# Antibody variants against the HTH-type transcriptional regulator immR

The target, immR from Eubacteriales: MNIGEIIAELRMDKNMNQEDLAAVLNISRSALANWESGNRRIDIETLVVIADYFEVSCDYLLGRTKHKYNFALENKKNVDAIMDVYETLKKYKIEKE

The starting antibody Fv, with heavy chain (HC) and light chain (LC) each numbered sequentially: VH: QVQLQESGPGLVKPSETLSLTCTVSGFTPEPRADHWVRQAPGKGLEWLGVIHDDESTKYNTPFTSRLTISVDTSKNQFSLKLSSVTAADTAVYYCARDDMGYFPHWGQGTLVTVSS VL: EIVLTQSPDFQSVTPKEKVTITCRASQSVRKLLHWYQQKPDQSPKLLIKHASTLESGIPSRFSGSGSGTDFTLTINSLEAEDAATYYCQQATFGLVTFGQGTKLEIK

The two are predicted to dock like this:
């Protein structure tokens, strides 16, 4: 899915029509429609705003991952704890069955 | 570089209509919306309303009956009309262009005095 | 309507000291909270967008933090030119509101 399709999916998952999300983002409904259809490119600053609103990663919006988690919204102590666990785990080969 | 410039009469009589125009030069990326914000002498900033690139408008609640914002895309201008003014409408009026809800671009402001 | 309440209303500060100004929203605006500086007889000037992103050309002594309802503007080493009134602003749900302002003076 492209970024416009991912945004539309996230919006619909929250039971929002285009007017609802456009109001949240302080843009016109037509501007949102152009982004969702791919008629207009989304700049990087806009990408971050949308990711922060939906609480998903920018990589998720870009279609680079299926994982939604956005570490930028997590407090520093929680991030530090997660990174400590990650640094420990990367010493091993972890394989999924 | 984007520049905004307010123009219009600096003095308006009570009960008449305050009319201002903002002329925009330069380009900003879409989506864009154009706003009017005012500031009474010695007071804070008060948002009046917005017109979006599809010409849809929203007005601050106290002004919904008196305020009209319109655009003339052929002249790169948008306008404010505020009817039935009183001394309470004396303020510096700013036009501003937003970028998804924040204002990187402001005009220099124009003082409008409502007085007999 | 989202009401933004700033604190303090007024602060007198010695140069080189750290200044903290707060803004509290009546409901969550996530990170969509912005800060402006206004000097006498001038237009407002954008300092910080999206809670913590410094606008181009703004000195690095300015920083912002927060999300949800509680936000902070920090000036890490105050300079004389920073004497101004500071406003927070949001536009969530298509209606714009400003905080009442914080006036900052140099001792």
């Amino acid at each position: 899915m492209n970024i416009g399709e991912i945004i539309a999916e996230l919006r619909m998952d929250k039971n929002m029509n285009q007017e609802d999300l456009a109001a949240v983002l302080n843009i016109s409904r037509s501007a949102l429609a152009n982004w969702e259809s791919g008629n207009r490119r989304i700049d990087i600053e806009t990408l971050v705003v949308i990711a922060d609103y939906f609480e998903v990663s920018c990589d998720y919006l870009l279609g680079r991952t299926k994982h939604k988690y956005n570490f930028a919204l997590e407090n520093k102590k929680n991030v530090d704890a997660i990174m400590d666990v990650y640094e420990t785990l990367k010493k091993y080969k972890i394989e999924k069955e | 570089q984007v520049q905004l410039q307010e123009s219009g009469p600096g003095l308006v009589k009570p009960s008449e209509t305050l009319s201002l125009t903002c002329t925009v030069s330069g380009f900003t990326p879409e989506p864009r919306a154009d706003h009017w914000v005012r500031q009474a002498p010695g007071k804070g900033l008060e948002w009046l309303g917005v017109i979006h690139d599809d010409e849809s408008t929203k007005y601050n609640t106290p002004f919904t009956s008196r305020l009209t914002i319109s655009v003339d895309t052929s002249k790169n201008q948008f306008s404010l009309k505020l009817s039935s003014v009183t001394a309470a409408d004396t303020a510096v009026y700013y036009c501003a262009r937003d970028d998804m809800g924040y204002f990187p671009h402001w005009g220099q402001g124009t003082l409008v005095t409502v007085s007999s | 309507e989202i009401v933004l309440t700033q604190s303090p209303d007024f602060q007198s500060v010695t140069p080189k000291e750290k200044v903290t100004i707060t803004c509290r929203a009546s409901q969550s605006v996530r990170k969509l909270l912005h800060w402006y500086q206004q000097k006498p007889d001038q237009s407002p000037k954008l300092l910080i967008k999206h809670a913590s992103t410094l606008e181009s050309g703004i000195p690095s002594r300015f920083s912002g933090s927060g999300s949800g309802t509680d936000f902070t503007l920090t000036i890490n080493s105050l300079e004389a030119e920073d004497a101004a009134t500071y406003y927070c602003q949001q536009a969530t749900f298509g209606l714009v509101t400003f905080g009442q302002g914080t006036k900052l003076e140099i001792k």

All structures and outcomes here are computed, with variants ranked by their predicted interfaces and not by laboratory measurement.

## Step 1: isoleucine in place of HC Met100, lysine in place of LC Arg30

With both mutations, the antibody is predicted to bind more tightly than the start, and it becomes the parent sequence. In CDR-H3, Met100 lies against target Leu25, Trp35 and Thr46, whereas the branched isoleucine only grazes these, along with Ile27 and Val49. In CDR-L1, lysine keeps arginine's salt bridge to target Glu55 and its packing against Tyr53, but lacks the hydrogen bond to the Tyr53 backbone in this model. The contacts do not explain the gain, and neither mutation can be credited alone.

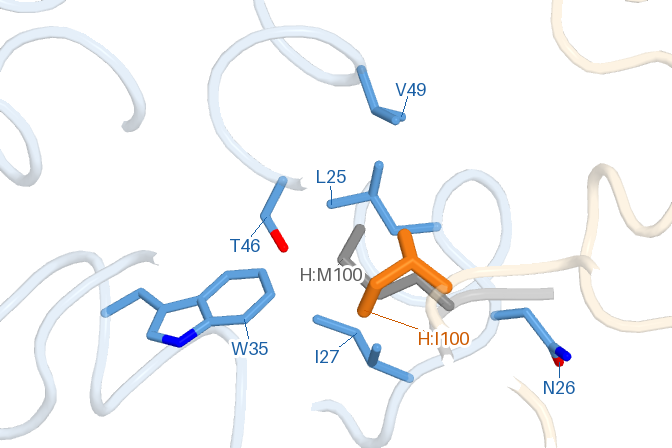
Isoleucine (orange) in place of HC Met100 (gray), with target Leu25, Asn26, Ile27, Trp35, Thr46 and Val49 in blue. Dashes in these pictures mark polar contacts in a single prediction; the text follows the consensus of the predictions, so the two can differ.

## Step 2: tyrosine in place of HC Asp99

This CDR-H3 mutation is predicted to boost binding and is carried forward. Aspartate holds a negative charge close to target Asp43 and Glu45. Tyrosine instead hydrogen-bonds to Asp43 and Thr46 and rests against Glu45. Relief of charge repulsion probably contributes, together with the reach of a larger, neutral side chain.

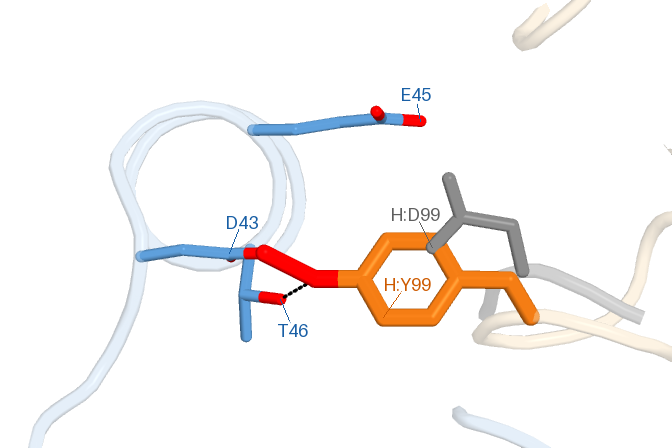
Tyrosine in place of HC Asp99, beside target Asp43, Glu45 and Thr46.

## Step 3: leucine in place of LC Ala91

Predicted binding is reduced with leucine, so alanine stays. Both residues contact target Asn26 from CDR-L3. Elsewhere, HC His52 gains a hydrogen bond to target Asn26 and LC Phe93 meets target Val24, but hydrogen bonds from HC Asp54 to target Ser30 and HC Tyr99 to target Thr46 disappear. The extra bulk may shift how the antibody sits.

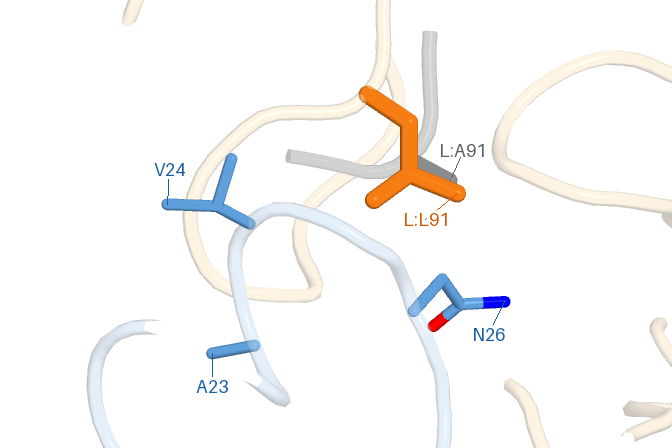
Leucine in place of LC Ala91, near target Ala23, Val24 and Asn26.

## Step 4: histidine in place of HC Asp54, tryptophan in place of LC Thr92

The pair scores far below the parent sequence and is set aside. In CDR-H2, Asp54 touches target Ser28 and hydrogen-bonds to Ser30, while histidine finds no stable contact. In CDR-L3, Thr92 only skims target Ala23 and Val24, whereas tryptophan presses against Val24 and Tyr53. Nearby LC residues add packing, but HC Tyr99 loses its bond to target Thr46. The added nonpolar contact apparently fails to offset the disruption, though either mutation could be responsible.

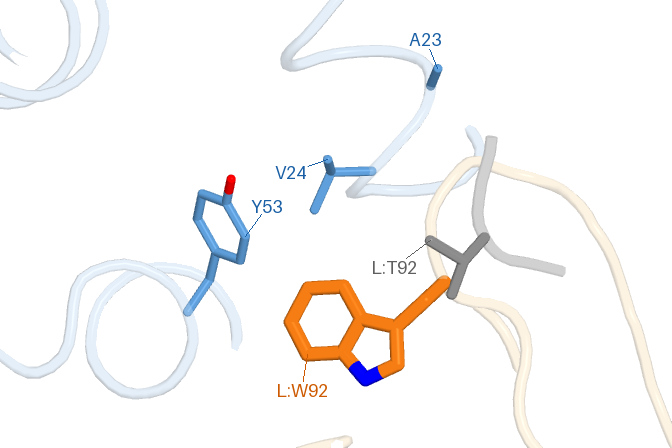
Tryptophan in place of LC Thr92, with target Ala23, Val24 and Tyr53.

## Step 5: asparagine in place of HC His35

Asparagine leaves predicted binding essentially unchanged and is not adopted. The CDR-H1 histidine just reaches target Asn26, and the smaller asparagine has no lasting contact. So marginal an interaction seems to contribute little.

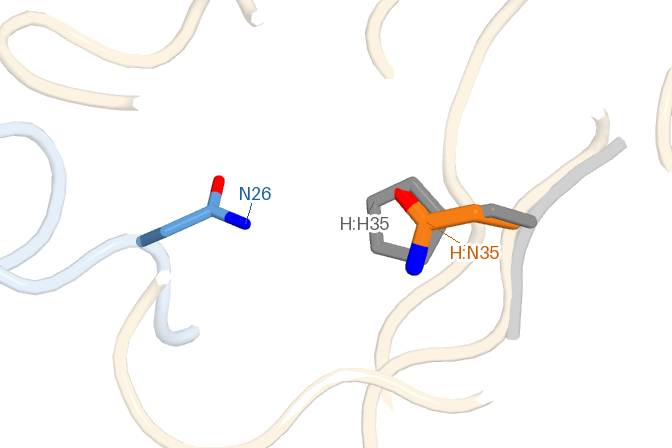
Asparagine in place of HC His35, shown with target Asn26.

## Step 6: threonine in place of LC Phe93

The modelled interface improves with threonine, which enters the parent sequence. Phe93 in CDR-L3 shares a backbone hydrogen bond with target Ala23, whereas threonine only brushes that residue, so the contacts do not account for the gain. The aromatic ring has no steady packing partner on the target beforehand, which may make it dispensable.

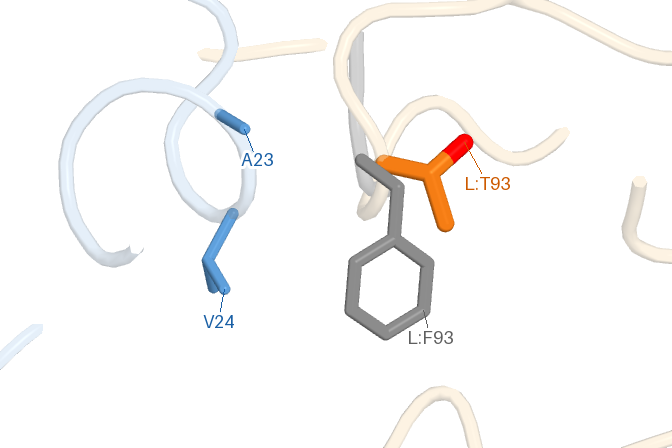
Threonine in place of LC Phe93, near target Ala23 and Val24.

## Step 7: tyrosine in place of HC Glu30, glycine in place of HC His52

Together these mutations are predicted to diminish binding sharply, and neither is kept. Glu30 in CDR-H1 forms a salt bridge with target Arg40, and His52 in CDR-H2 lies along target Asn26, Ile27 and Ser28. Neither replacement holds a contact, and HC Pro31 also parts from target Ile27, although CDR-H3 gains some packing. Losing the charge pair and losing the ring that covers the target loop are both plausible costs, which this step cannot separate.

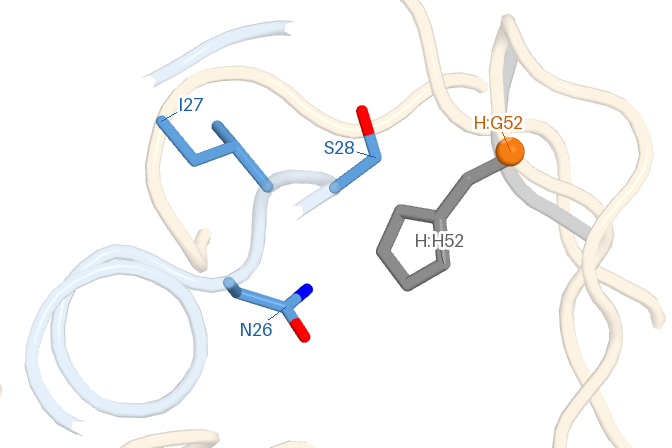
Glycine in place of HC His52, with target Asn26, Ile27 and Ser28.

## Step 8: isoleucine in place of LC Leu32

The isoleucine variant scores about level with the parent sequence, which keeps leucine. Both isomers make only glancing contact from CDR-L1 with target Val24 and Val49, and isoleucine also skims Tyr53. Moving the branch point apparently matters little where packing is this loose.

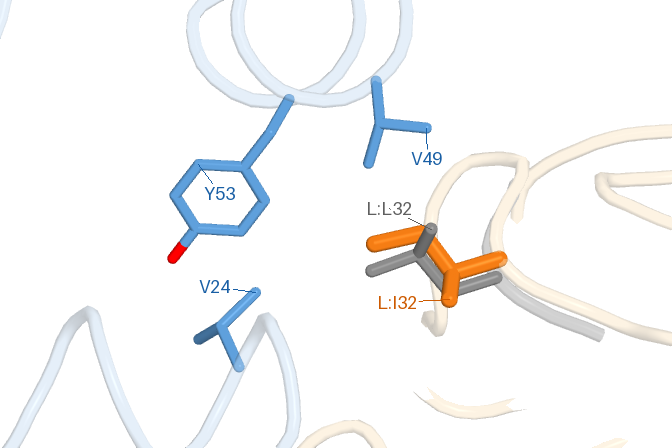
Isoleucine in place of LC Leu32, near target Val24, Val49 and Tyr53.

## Step 9: valine in place of HC Pro31

Valine makes no appreciable difference to predicted binding, and proline remains. Either residue nestles against target Ile27, Ala31 and Trp35. New contacts from HC His35 to target Asn26 and HC Ile100 to target Thr46 bring no evident advantage. This hydrophobic patch seems to accept a compact nonpolar side chain without requiring proline's ring.

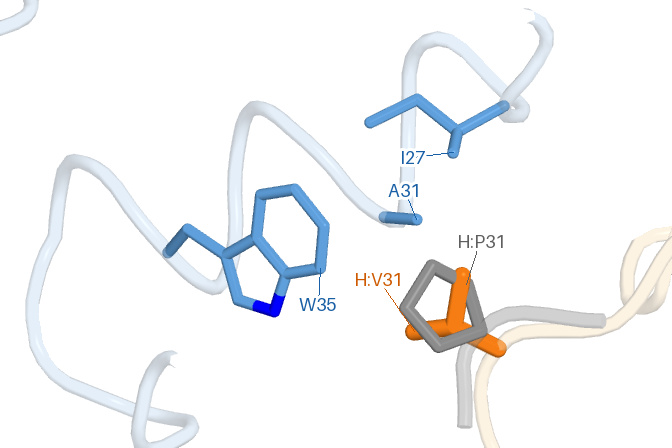
Valine in place of HC Pro31, beside target Ile27, Ala31 and Trp35.

## Step 10: phenylalanine in place of HC Tyr99

The modelled interface neither improves nor deteriorates noticeably with phenylalanine, so tyrosine is retained. Removing the hydroxyl removes the hydrogen bond to target Asp43, but the ring lies against both Asp43 and Glu45, and HC Ile100 gains contact with target Thr46. The benefit in step 2 may therefore owe more to removing the negative charge and filling space than to hydrogen bonding.

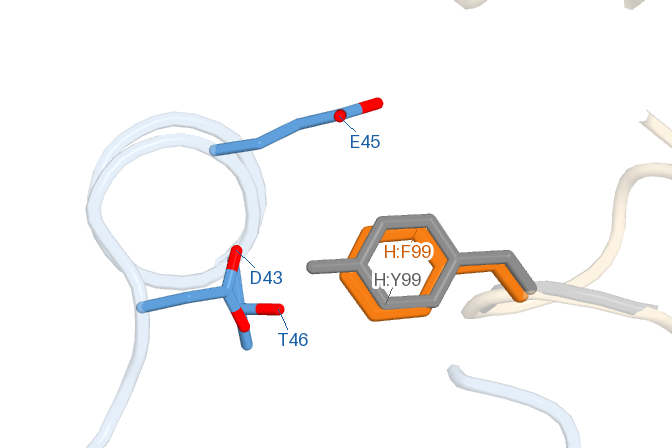
Phenylalanine in place of HC Tyr99, with target Asp43, Glu45 and Thr46.

## Step 11: lysine in place of HC Ile100

The lysine variant is predicted to bind far more weakly and is dropped. In the current parent sequence, Ile100 rests against target Glu45. Lysine keeps that contact and adds salt bridges to Asp43 and Glu45. However, target Glu45 loses its packing with HC Tyr99 and its hydrogen bond with LC His50, and LC Lys30 loses a bond it now makes to the target Tyr53 backbone. Lysine may compete with existing partners of Glu45, and its charge may be costly to bury where methionine and isoleucine fit.

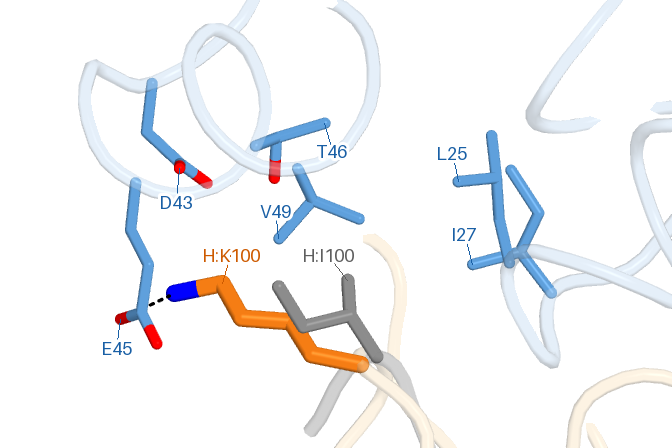
Lysine in place of HC Ile100, among target Leu25, Ile27, Asp43, Glu45, Thr46 and Val49.

## Step 12: arginine in place of HC Ser56

Predicted binding holds roughly steady with arginine, and the parent sequence stands. Serine in CDR-H2 has only a faint contact with target Ser28, and arginine finds no consistent partner despite its length. The position probably lies at the solvent-facing rim of the interface.

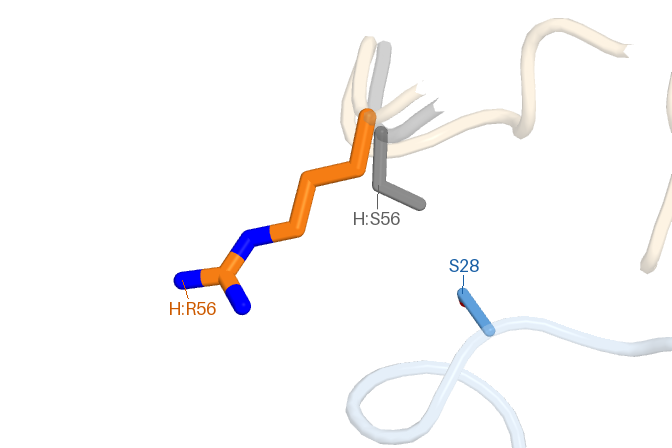
Arginine in place of HC Ser56, shown with target Ser28.

## Step 13: phenylalanine in place of LC Thr92

With phenylalanine the modelled interface deteriorates, so threonine stays. Thr92 by now forms a backbone-to-backbone hydrogen bond with target Val24. Phenylalanine trades this for packing against target Tyr53, and neighbouring LC Ala91 loses contact with target Asn26. A large ring may draw CDR-L3 out of position, which would also fit the tryptophan variant in step 4.

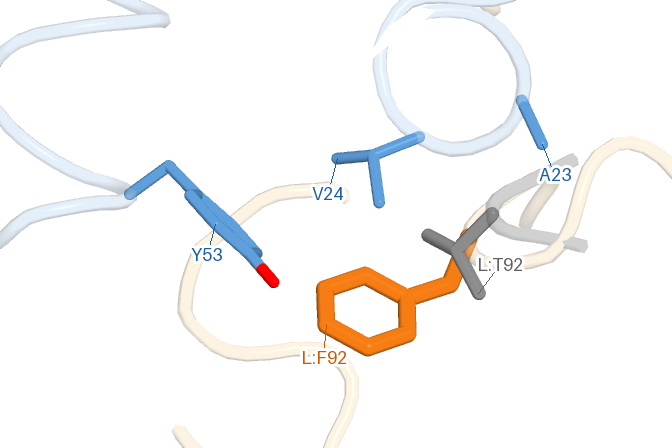
Phenylalanine in place of LC Thr92, near target Ala23, Val24 and Tyr53.

## Step 14: isoleucine in place of HC Asp98

This mutation scores on a par with the parent sequence and is not carried forward. Aspartate hydrogen-bonds to target Asn26, while isoleucine simply leans against it. Asn26 gains a bond to the HC Gly101 backbone but loses packing with HC His52 and LC Ala91, and HC Tyr99 and Ile100 add contacts nearby. These gains and losses appear to cancel.

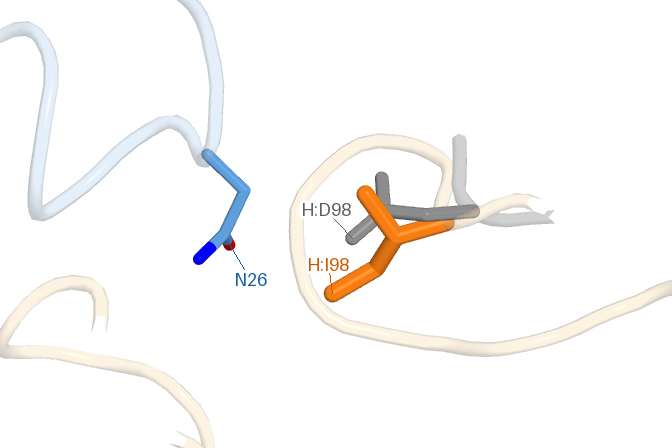
Isoleucine in place of HC Asp98, beside target Asn26.

## Step 15: arginine in place of HC Tyr99

The arginine variant is predicted to bind about as tightly as the parent sequence, which keeps tyrosine. Salt bridges to target Asp43 and Glu45 replace tyrosine's hydrogen bond and packing, and HC His35 gains a bond to target Asn26. Opposite charge thus does no better than a neutral ring, perhaps because the cost of shedding water offsets the attraction.

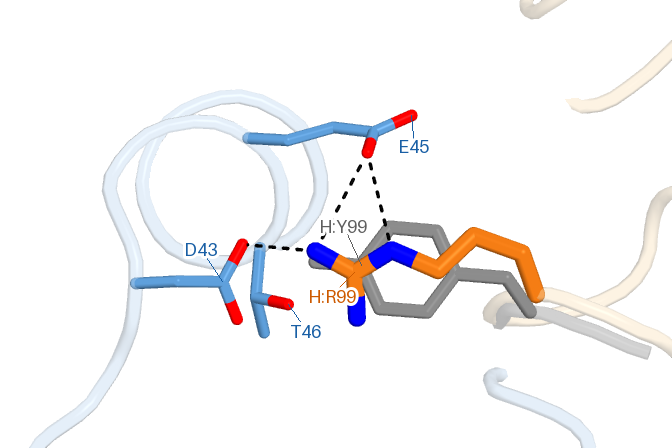
Arginine in place of HC Tyr99, with target Asp43, Glu45 and Thr46.

## What the predictions favor

The best design of the series comes from step 6: VH: QVQLQESGPGLVKPSETLSLTCTVSGFTPEPRADHWVRQAPGKGLEWLGVIHDDESTKYNTPFTSRLTISVDTSKNQFSLKLSSVTAADTAVYYCARDYIGYFPHWGQGTLVTVSS VL: EIVLTQSPDFQSVTPKEKVTITCRASQSVKKLLHWYQQKPDQSPKLLIKHASTLESGIPSRFSGSGSGTDFTLTINSLEAEDAATYYCQQATTGLVTFGQGTKLEIK

It carries tyrosine in place of HC Asp99, isoleucine in place of HC Met100, lysine in place of LC Arg30 and threonine in place of LC Phe93. It is predicted to bind far more tightly than the start, with moderate confidence in the modelled interface.

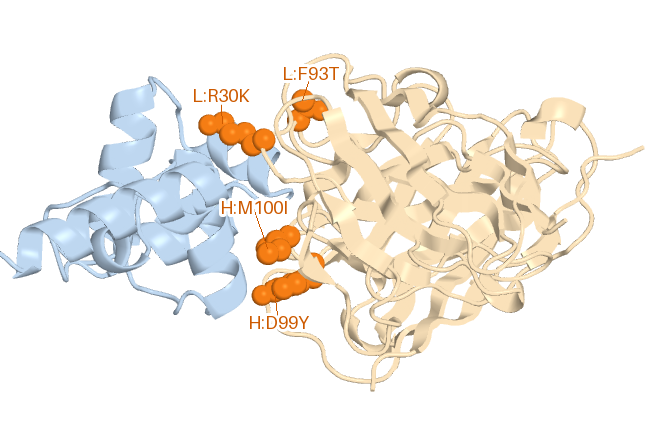
The whole final complex, with the target pale blue, the antibody pale orange and side chains that differ from the start as orange spheres.

At the target's acidic Asp43 and Glu45, the predictions favor tyrosine, phenylalanine or arginine over aspartate at HC position 99. They strongly prefer isoleucine to lysine at HC position 100, so salt bridges alone are a poor guide. HC Tyr102, LC Lys49 and LC His50 also engage target Glu45, though none is varied.

Around the target loop from Asn26 to Ser28, the favored design retains HC His52 for packing and HC Asp53 and Asp54 for hydrogen bonds, while HC Glu30 pairs with target Arg40. Support for these comes only from contacts and paired mutations. A compact nonpolar residue at HC position 31 suits target Ile27, Ala31 and Trp35, and HC position 98 tolerates aspartate or isoleucine.

Near target Ala23, Val24 and Asn26, the predictions favor small CDR-L3 side chains: LC Ala91, Thr92, Thr93 and Gly94, with Thr92 and Gly94 bonding through the backbone, while LC Lys30 meets target Tyr53. They argue against bulk at LC positions 91 to 93, negative charge at HC position 99, lysine at HC position 100, and removing HC Glu30 and His52 together.